# Nanobody against 5-formyltetrahydrofolate cyclo-ligase: what the interface asks for

The target is 5-formyltetrahydrofolate cyclo-ligase from an alphaproteobacterium, an enzyme of folate metabolism. The binder is a nanobody, a single antibody domain that reaches its target mainly through three loops, CDR1, CDR2 and CDR3. Residues in both proteins are numbered sequentially along the chains shown here, not by an antibody scheme.

Target sequence: MSSCVISEPVCVSIPEQKASLRSALIKSRPDEQPRQAQYDFMARAIAPLLPDDPFQLTAYLPIRRELDPLPLVERLKAFPIALPRTPSDPGPLDFRLWSPGDALDEGLFNTQEPPESAPRMRADTLVVLLPLVGFDRRLFRLGYGGGFYDRTLEMFRQQRRRVTAIGLAYNSQLSHAPLPVEPTDEVLHAVITPTTVYDQATRD

Starting nanobody: QVQLQESGGGLVQPGGSLRLSCAASGDTFTLWLKGWYRQSPGKQRELVATISDEGKISHVYSVKGRFTISRENAKNAWYLQMNSLKPEDTGVYYCHAVNDSMEHSWGQGTQVTVSS

In silico complex, binder last:
Amino acid sequence: MSSCVISEPVCVSIPEQKASLRSALIKSRPDEQPRQAQYDFMARAIAPLLPDDPFQLTAYLPIRRELDPLPLVERLKAFPIALPRTPSDPGPLDFRLWSPGDALDEGLFNTQEPPESAPRMRADTLVVLLPLVGFDRRLFRLGYGGGFYDRTLEMFRQQRRRVTAIGLAYNSQLSHAPLPVEPTDEVLHAVITPTTVYDQATRD
Amino acid sequence: QVQLQESGGGLVQPGGSLRLSCAASGDTFTLWLKGWYRQSPGKQRELVATISDEGKISHVYSVKGRFTISRENAKNAWYLQMNSLKPEDTGVYYCHAVNDSMEHSWGQGTQVTVSS
């Protein structure tokens, strides 16, 4: 069974379409992180998206020139945050509380993560900052293909947590054509770039 | 379709050195993380060292300072220089790579034996 792009001379499966897009979009990432004024904008842009209830913020440590969330987190005064531990087998990410100065271990994908002894998060209301390789105006994201965030968001939903999922991206990571999607792909509540907010009110 | 081939394993005395090589062929342009794992007798396969497309290096604690990972991008090759070898370093060493889609590729393994 093939899910393929009809416009191609050869039928190309959704996984193959995604793989080509990932490689191109990763290479297009800027060499530099946003400037201070751009993080100031991002902090103002995210504020209306946050829930009124108390919430736990999750973030990530960037790899491969991903947009770094920590200067945004600092502006939000949101420590402690939760950072992911990546499982060795396919599965959801294991989020642990972290503040600057706390220990970090080397993770499996050339990144750092909180130690296994770090406390788990307990909140029922979450704001999840996620990395992405690409996104489109429908707020679908293209990730790296490991499925970690999709499984994590599904787990949070099954646990009945209230999740606001916000992608952090560079402007170059917007796909003007609709991304190929699979039934398990999660839709974001918003994507914030150094210059622009894409949210569900502007979706479609 | 990526094929990985290790070389350079063998028998060496404690305190000695070995250099492992991994050659990659096939669809190698999207490999971003390259590394080495090992499996000691009776244990699970464990990460030893990695190098990313940006040149960031990571080593597991037990080999830090003794092992050095390096790469030759033009040859699609990477290496593990193993110095000050100990009997506990004995095992099968596998080269490993991850592409932009998080697909894993593994070599067949090369035996390293540290013994008198």
């Amino acid at each position: 069974m093939s899910s393929c792009v009809i416009s191609e001379p050869v039928c190309v499966s959704i996984p193959e379409q995604k793989a080509s897009l990932r490689s191109a979009l990763i290479k297009s990432r800027p060499d530099e992180q946003p400037r201070q004024a751009q993080y100031d904008f991002m902090a103002r842009a995210i504020a209306p998206l946050l829930p009124d209830d108390p919430f736990q913020l999750t973030a990530y440590l960037p790899i491969r020139r991903e947009l770094d969330p920590l200067p945004l987190v600092e502006r939000l005064k949101a420590f402690p945050i939760a950072l992911p531990r990546t499982p060795s087998d396919p599965g959801p990410l294991d989020f642990r509380l972290w503040s600057p100065g706390d220990a970090l271990d080397e993770g499996l994908f050339n990144t750092q993560e909180p130690p296994e002894s770090a406390p788990r998060m307990r909140a029922d209301t979450l704001v999840v900052l996620l990395p992405l390789v690409g996104f489109d105006r429908r707020l679908f994201r293209l990730g790296y293909g490991g499925g970690f965030y999709d499984r994590t968001l599904e787990m949070f939903r099954q646990q009945r947590r209230r999740v606001t999922a916000i992608g952090l991206a560079y402007n170059s990571q917007l796909s003007h054509a609709p991304l190929p999607v699979e039934p398990t792909d999660e839709v974001l509540h918003a994507v914030i770039t150094p210059t622009t907010v894409y949210d569900q009110a502007t979706r479609d | 379709q990526v094929q990985l081939q290790e070389s350079g394993g063998g028998l060496v005395q404690p305190g000695g050195s070995l250099r492992l090589s991994c050659a990659a062929s096939g669809d190698t342009f999207t490999l971003w993380l390259k590394g080495w794992y090992r499996q000691s007798p009776g244990k699970q396969r464990e990460l030893v060292a990695t190098i990313s497309d940006e040149g960031k290096i990571s080593h597991v604690y037990s080999v830090k300072g003794r092992f050095t990972i390096s790469r030759e991008n033009a040859k699609n090759a990477w290496y593990l220089q193993m110095n000050s070898l100990k009997p506990e370093d004995t095992g099968v060493y596998y080269c490993h790579a991850v592409n932009d889609s998080m697909e894993h590729s593994w070599g067949q393994g090369t035996q390293v034996t540290v013994s008198s």

## The site

Both the structures and the outcomes below were computed from modeled complexes of the two proteins; nothing was measured. Each mutant was compared with the incumbent, the best design so far, and replaced it only if predicted to bind better.

The modeled site on the target combined a greasy patch with several charges. Phe109 sat near the middle, with Asn110 beside it and Glu106 close by. Arg64 and Arg65 lay in one loop, Tyr144 to Gly146 in another, and Arg22, Ser23 and Ile26 on a helix.

The starting nanobody covered Phe109 with Trp32 and Leu33 from CDR1 and with Val98, Met102 and His104 from CDR3. Its acids faced the target's arginines: Asp53 and Asp100 paired with Arg64, and Glu54 with Arg65. In CDR2, Thr50 and Lys56 hydrogen-bonded to Asn110, and Ser58 to Glu106. In CDR3, Ser101 hydrogen-bonded to Arg22.

## Leu33 in CDR1

The first mutant carried one edit, Leu33→Tyr. The binder's Leu33 had rested against the target's Phe109 and Asn110. So here's the deal with the Leu33→Tyr variant: it was predicted to bind the target worse, and the starting design stayed the incumbent. The model gave no reliable placement for the mutant, so its new contacts could not be read. A likely reason is that tyrosine is larger than leucine and brings a polar hydroxyl to a spot that had held a compact, greasy side chain.

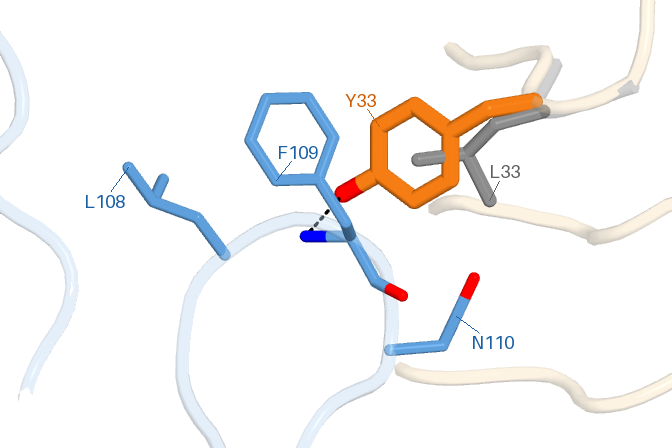
Leu33→Tyr in the binder, with the old side chain in gray, the new one in orange and the target's Leu108, Phe109 and Asn110 in blue. Throughout, dashed lines are the polar contacts of just the one model drawn; the text follows the consensus of the predictions, so the two can differ.

The next mutant combined Leu33→Phe, Ile57→Val and Ser58→Thr. Leu33 had the contacts just described, Ile57 in CDR2 only grazed the target's Asn110, and Ser58 hydrogen-bonded to Glu106. For this triple variant, we'd expect binding to be much weaker than the incumbent's, which was kept. Again no trustworthy pose emerged. Phenylalanine is bulkier than leucine, which may have hurt, but with three edits made at once the loss cannot be pinned on any one of them.

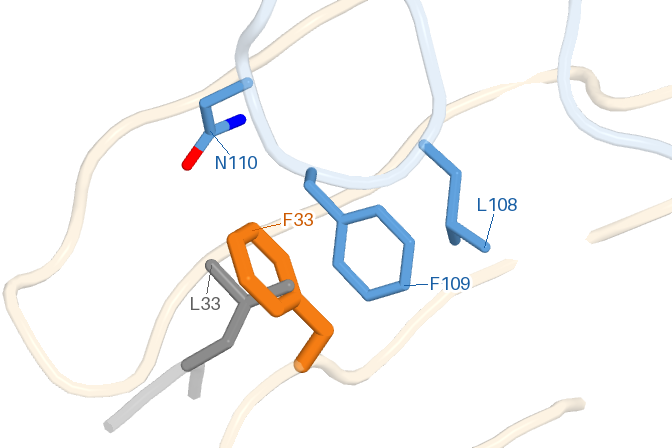
Leu33→Phe in the binder, with the target's Leu108, Phe109 and Asn110.

## CDR2 at Asn110 and Arg64

Lys56→Ser came next, alone. Lys56 had been tied closely to the target's Asn110: its backbone hydrogen-bonded to that residue, its side chain hydrogen-bonded to the Asn110 backbone, and the two residues packed together. When Lys56→Ser was applied, predicted contact with the target weakened severely, and the incumbent stood. No dependable pose was left to inspect. Serine is short and uncharged, so it probably could not replace the reach of lysine's long side chain.

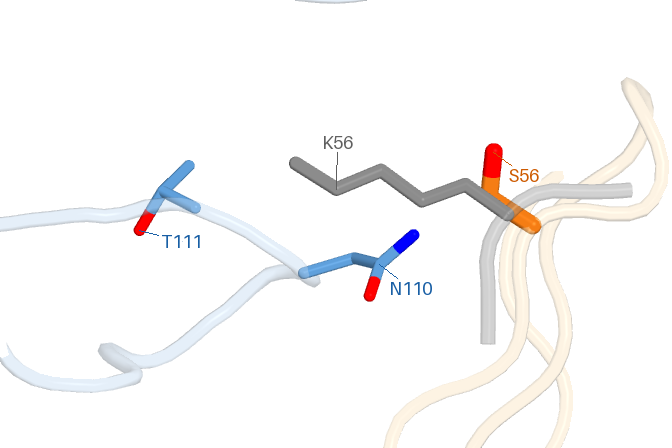
Lys56→Ser in the binder, with the target's Asn110 and Thr111.

The following mutant carried Asp53→Ser. Asp53 had formed a salt bridge with the target's Arg64. The Asp53→Ser variant's affinity probably sank far below the incumbent's, so the edit was dropped. The model was unsure where this mutant would sit. The plain inference is charge: serine is neutral and cannot form a salt bridge with arginine.

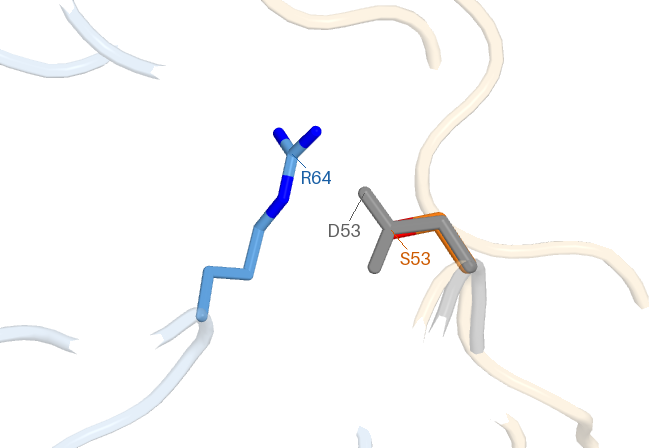
Asp53→Ser in the binder, laid onto the earlier design's pose, with the target's Arg64.

## Leu33 again

Leu33→Pro returned to the CDR1 position that touched Phe109 and Asn110. So here's the deal with the Leu33→Pro variant: it was predicted to bind the target much worse, and the incumbent did not change. The complex could not be modeled with confidence. Proline restricts the backbone as well as changing the side chain, so it may have disturbed the loop itself.

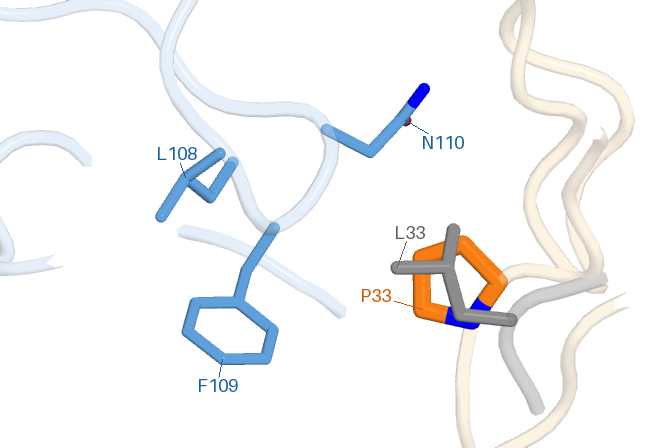
Leu33→Pro in the binder, laid onto the earlier design's pose, with the target's Leu108, Phe109 and Asn110.

## The middle of CDR2

Lys56→Arg was tested at the position already tried with serine, where lysine held the target's Asn110 through both its backbone and its side chain. For the Lys56→Arg variant, we'd expect binding to be stronger than the incumbent's, and it became the new incumbent. In the model, Arg56 kept lysine's contacts with Asn110, added another hydrogen bond to that residue and formed a salt bridge with the target's Glu106. Arginine keeps the positive charge and offers more hydrogen-bonding groups, which probably let it serve both neighbors. Small shifts appeared elsewhere: the binder's Leu47 now packed on Leu108, Ser52 on Asn110, and Glu54 gained a hydrogen bond to the Arg64 backbone, while Asp100 lost its packing on Ser23.

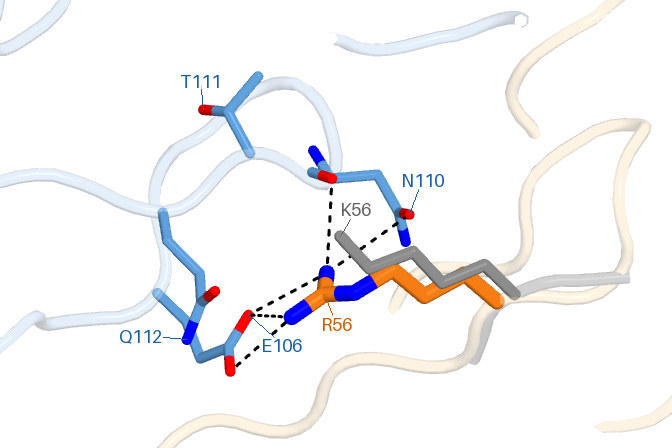
Lys56→Arg in the binder, with the target's Glu106, Asn110, Thr111 and Gln112.

Ser52→Asn was then made on the Arg56 design. Ser52 packed on the target's Asn110 without hydrogen-bonding to it. When Ser52→Asn was applied, predicted contact with the target held at about the same strength, so the incumbent was retained. Asn52 still packed on Asn110 and gained a hydrogen bond to it. That bond suits two polar side chains, but by itself it brought no clear predicted benefit, perhaps because Arg56 and Thr50 already engaged Asn110.

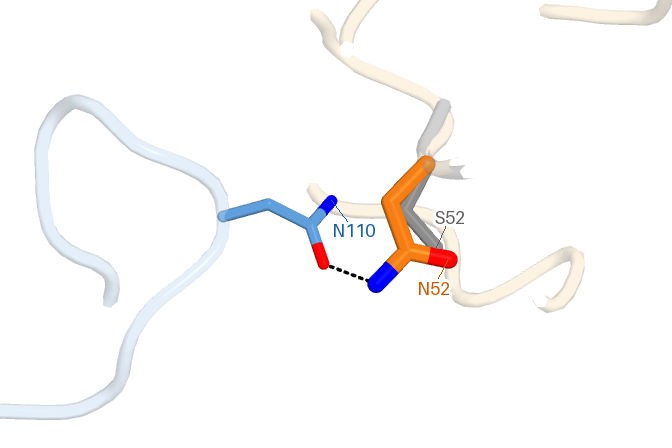
Ser52→Asn in the binder, with the target's Asn110.

## CDR1 and CDR2 together

Another triple mutant joined Leu33→Phe, Asp53→Ser and Ser58→Gly. In the incumbent, Leu33 touched Phe109 and Asn110, Asp53 paired with Arg64, and Ser58 hydrogen-bonded to and packed on Glu106. This variant's affinity probably sank far below the incumbent's, which was unchanged. No firm pose was predicted. Asp53→Ser had already looked very damaging alone, so the lost charge likely contributed; the shares of the other two edits stay unknown.

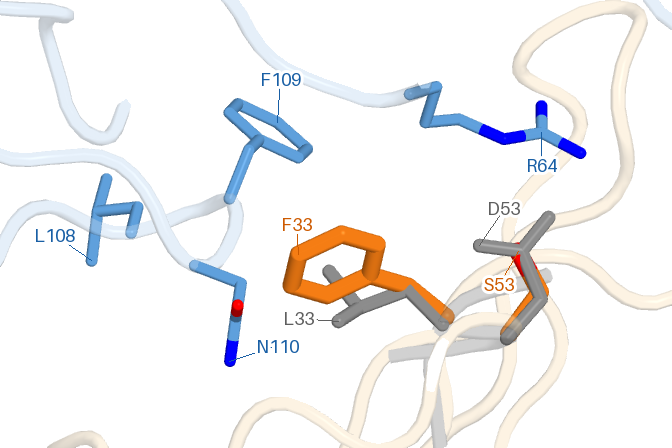
Leu33→Phe and Asp53→Ser in the binder, laid onto the earlier design's pose, with the target's Arg64, Leu108, Phe109 and Asn110.

## CDR3 over Phe109 and the helix

Val98→Ala trimmed a CDR3 residue that, in the Arg56 design, made only slight contact with the target's Phe109. So here's the deal with the Val98→Ala variant: it was predicted to bind the target much worse, and it was not carried forward. The model had no settled view of the complex. Alanine offers less greasy surface, but so slight a contact does not really explain so large a loss.

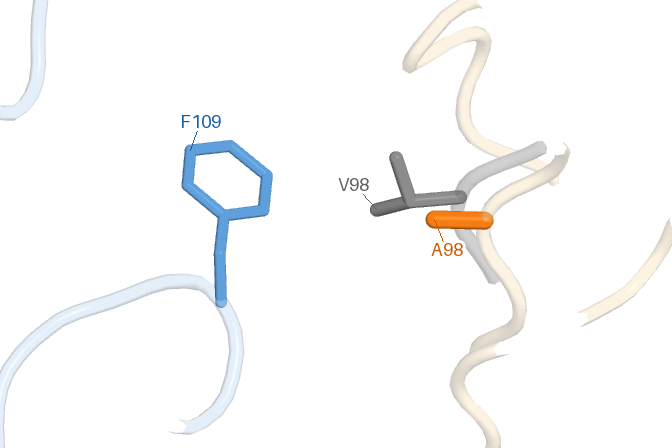
Val98→Ala in the binder, with the target's Phe109.

Asp100→His changed a busier residue. Asp100 had hydrogen-bonded to the target's Ser23, packed on Ile26 and formed a salt bridge with Arg64. For the Asp100→His variant, we'd expect binding to be far weaker than the incumbent's, and the aspartate stayed. The pose was too uncertain to interpret. Histidine lacks the negative charge that had answered Arg64, which is the likeliest cause.

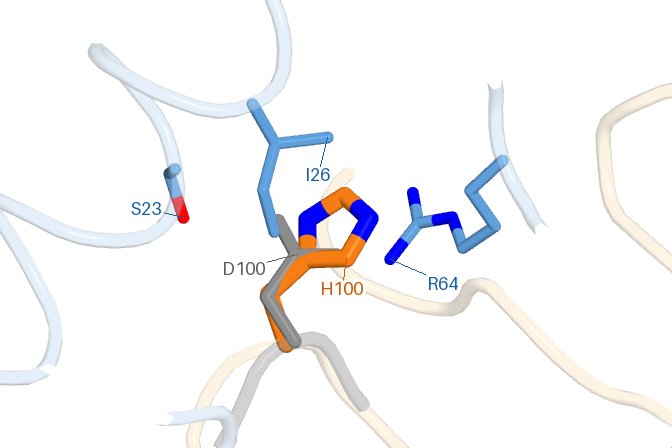
Asp100→His in the binder, laid onto the earlier design's pose, with the target's Ser23, Ile26 and Arg64.

The next mutant combined Thr30→Ser, Val98→Trp and Asp100→Asn. Thr30 in CDR1 just grazed Ser23, Val98 had its slight contact with Phe109, and Asp100 had the three partners named above. When these edits were applied together, predicted contact with the target weakened greatly, and the incumbent remained. Its placement could not be trusted either. Asparagine is close to aspartate in size but neutral, so losing the pairing with Arg64 may have mattered, though the bulky tryptophan could equally be to blame.

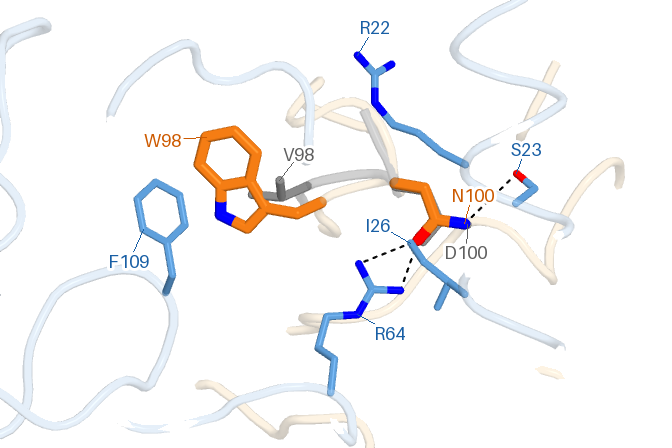
Val98→Trp and Asp100→Asn in the binder, with the target's Arg22, Ser23, Ile26, Arg64 and Phe109.

## All three loops

One mutant changed each loop once: Thr30→Asp, Arg56→Lys and His104→Asp. Thr30 only grazed Ser23, Arg56 held Glu106 and Asn110, and His104 packed on Phe109. The affinity of this variant probably sank below the incumbent's, which was kept. Here the model did give a readable pose. Asp30 still only grazed Ser23, Lys56 kept part of the hold on Asn110 but lost the salt bridge with Glu106, and Asp104 had no steady contact with the target. The lysine result agrees with the earlier gain from arginine, and a charged aspartate is a poor match for an aromatic ring, but the edits were not separated.

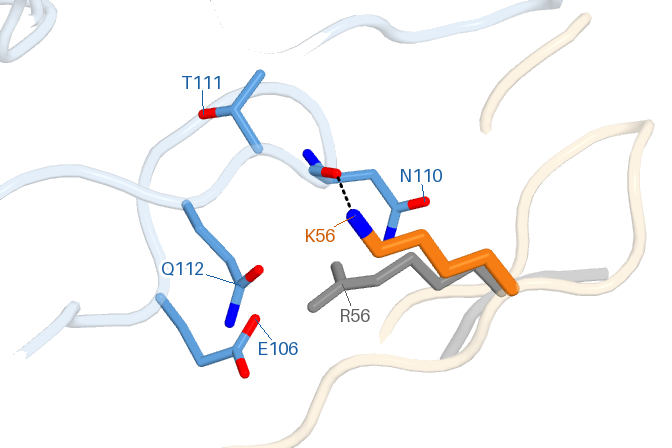
Arg56→Lys in the binder, with the target's Glu106, Asn110, Thr111 and Gln112.

## CDR3 at Arg22, and the cover on Phe109

Ser101→His was tested alone. Ser101 had hydrogen-bonded to the target's Arg22 and packed on it. So here's the deal with the Ser101→His variant: it was predicted to bind the target much worse, leaving the incumbent in place. No credible pose came with it. Histidine is much larger than serine, so it may not have fitted the same space.

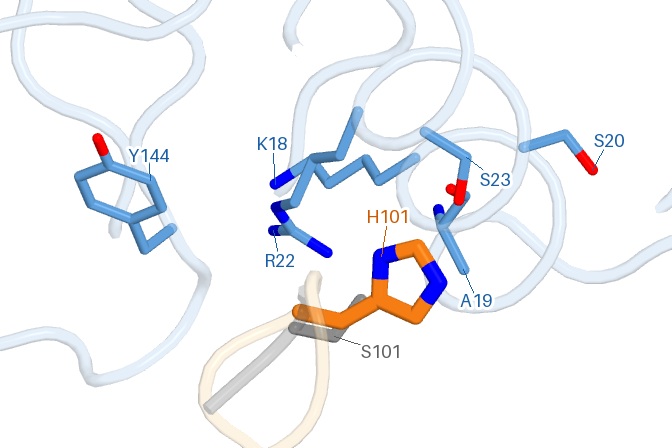
Ser101→His in the binder, with the target's Lys18, Ala19, Ser20, Arg22, Ser23 and Tyr144.

A broader mutant joined Trp32→Ala, Met102→Trp and His104→Leu. Trp32 had packed on Ile63, Arg64 and Phe109, Met102 on Phe109 and the stretch from Tyr144 to Gly146, and His104 on Phe109. For this variant, we'd expect binding to be much weaker than the incumbent's, which stayed. The modeled complex was unreliable. Replacing Trp32 with alanine removes a large aromatic surface, a plausible cause, but nothing here isolates it from the other two edits.

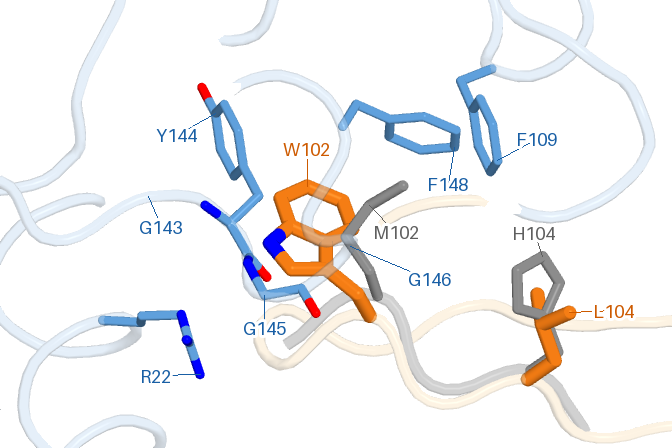
Met102→Trp and His104→Leu in the binder, laid onto the earlier design's pose, with the target's Arg22, Phe109, Gly143 to Gly146 and Phe148.

## Leu33, Asp53 and Ile57

This mutant carried Leu33→Gly, Asp53→Gln and Ile57→Val. Leu33 packed on Phe109 and Asn110, Asp53 paired with Arg64, and Ile57 barely reached Asn110. When the three edits were applied, predicted contact with the target weakened sharply, and the incumbent held. The model could not place the mutant securely. Glycine has no side chain to cover Phe109, and glutamine has no charge for Arg64; either could account for the loss.

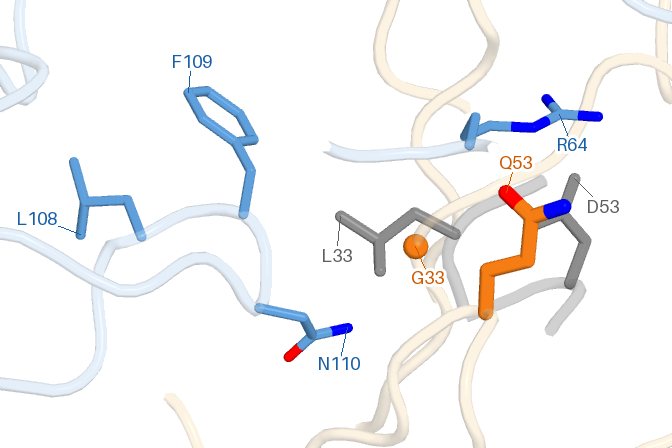
Leu33→Gly and Asp53→Gln in the binder, with the target's Arg64, Leu108, Phe109 and Asn110.

## Thr30, Ser52 and His104

Thr30→Asp, Ser52→Asn and His104→Met were made together on the Arg56 design. Thr30 grazed Ser23, Ser52 packed on Asn110, and His104 packed on Phe109. The affinity of this variant probably rose above the incumbent's, and it took over that place. Asp30 still only grazed Ser23, Asn52 again added its hydrogen bond to Asn110, and Met104 kept the packing on Phe109. Val98 packed more firmly on Phe109 and Asp100 regained its packing on Ser23, while Glu54 lost its hydrogen bond to the Arg65 backbone and Ser101 its packing on Arg22. Methionine is greasy and flexible, which suits an aromatic partner, but the gain belongs to the three edits as a set.

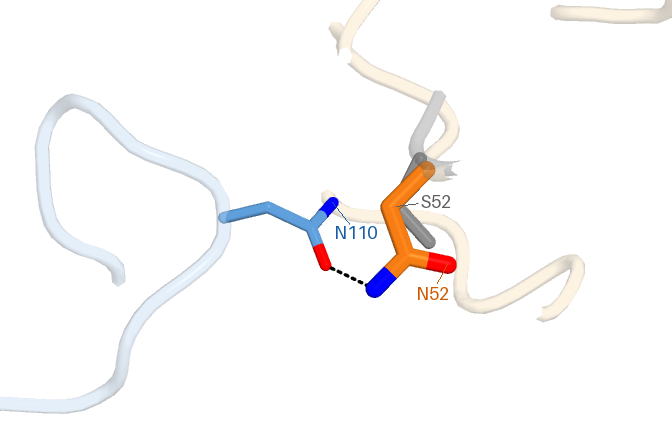
Ser52→Asn in the binder, with the target's Asn110.

## The final design

That last mutant was the overall best. It differed from the starting nanobody by Thr30→Asp, Ser52→Asn, Lys56→Arg and His104→Met, and was predicted to bind far better than the start, with moderate confidence in its modeled interface.

Final nanobody: QVQLQESGGGLVQPGGSLRLSCAASGDTFDLWLKGWYRQSPGKQRELVATINDEGRISHVYSVKGRFTISRENAKNAWYLQMNSLKPEDTGVYYCHAVNDSMEMSWGQGTQVTVSS

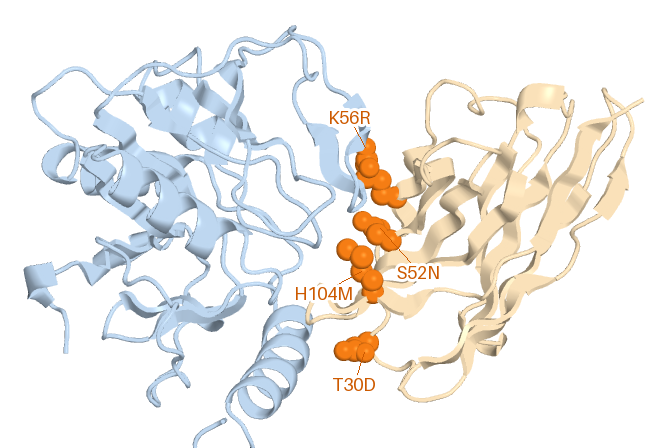
The whole final complex, with the target in pale blue, the binder in pale orange and the side chains that differ from the start as orange spheres.

## What this target wants from a binder

The predictions favored greasy cover over the target's Phe109. Leucine at 33 was the best choice tried: tyrosine and proline each looked worse alone, and phenylalanine and glycine appeared only in losing groups. Val98 was also worth keeping, since alanine alone looked much worse. At 104, methionine came with a gain and aspartate and leucine with losses, always in company, so the preference for methionine is tentative. Trp32 and Met102 made broad contacts but were only ever changed together.

They also favored acids facing Arg64. Asp53 and Asp100 each looked very costly to replace with a neutral polar residue or histidine. Glu54, paired with Arg65, was never varied.

At 56, the predictions favored a long, positively charged side chain that could hold Asn110, with arginine ahead of lysine because it could also reach Glu106; serine looked far too short. Asparagine at 52 was tolerated, with no clear benefit alone. Small Ser101 suited the place beside Arg22 better than histidine did. Aspartate at 30 appeared in both a losing and a winning group, so its effect remained open, as did those of the edits at 57 and 58.

For a new design, the predictions therefore favor keeping Leu33, Asp53, Val98, Asp100 and Ser101, using arginine at 56, and avoiding edits that strip charge opposite Arg64 or greasy cover from Phe109.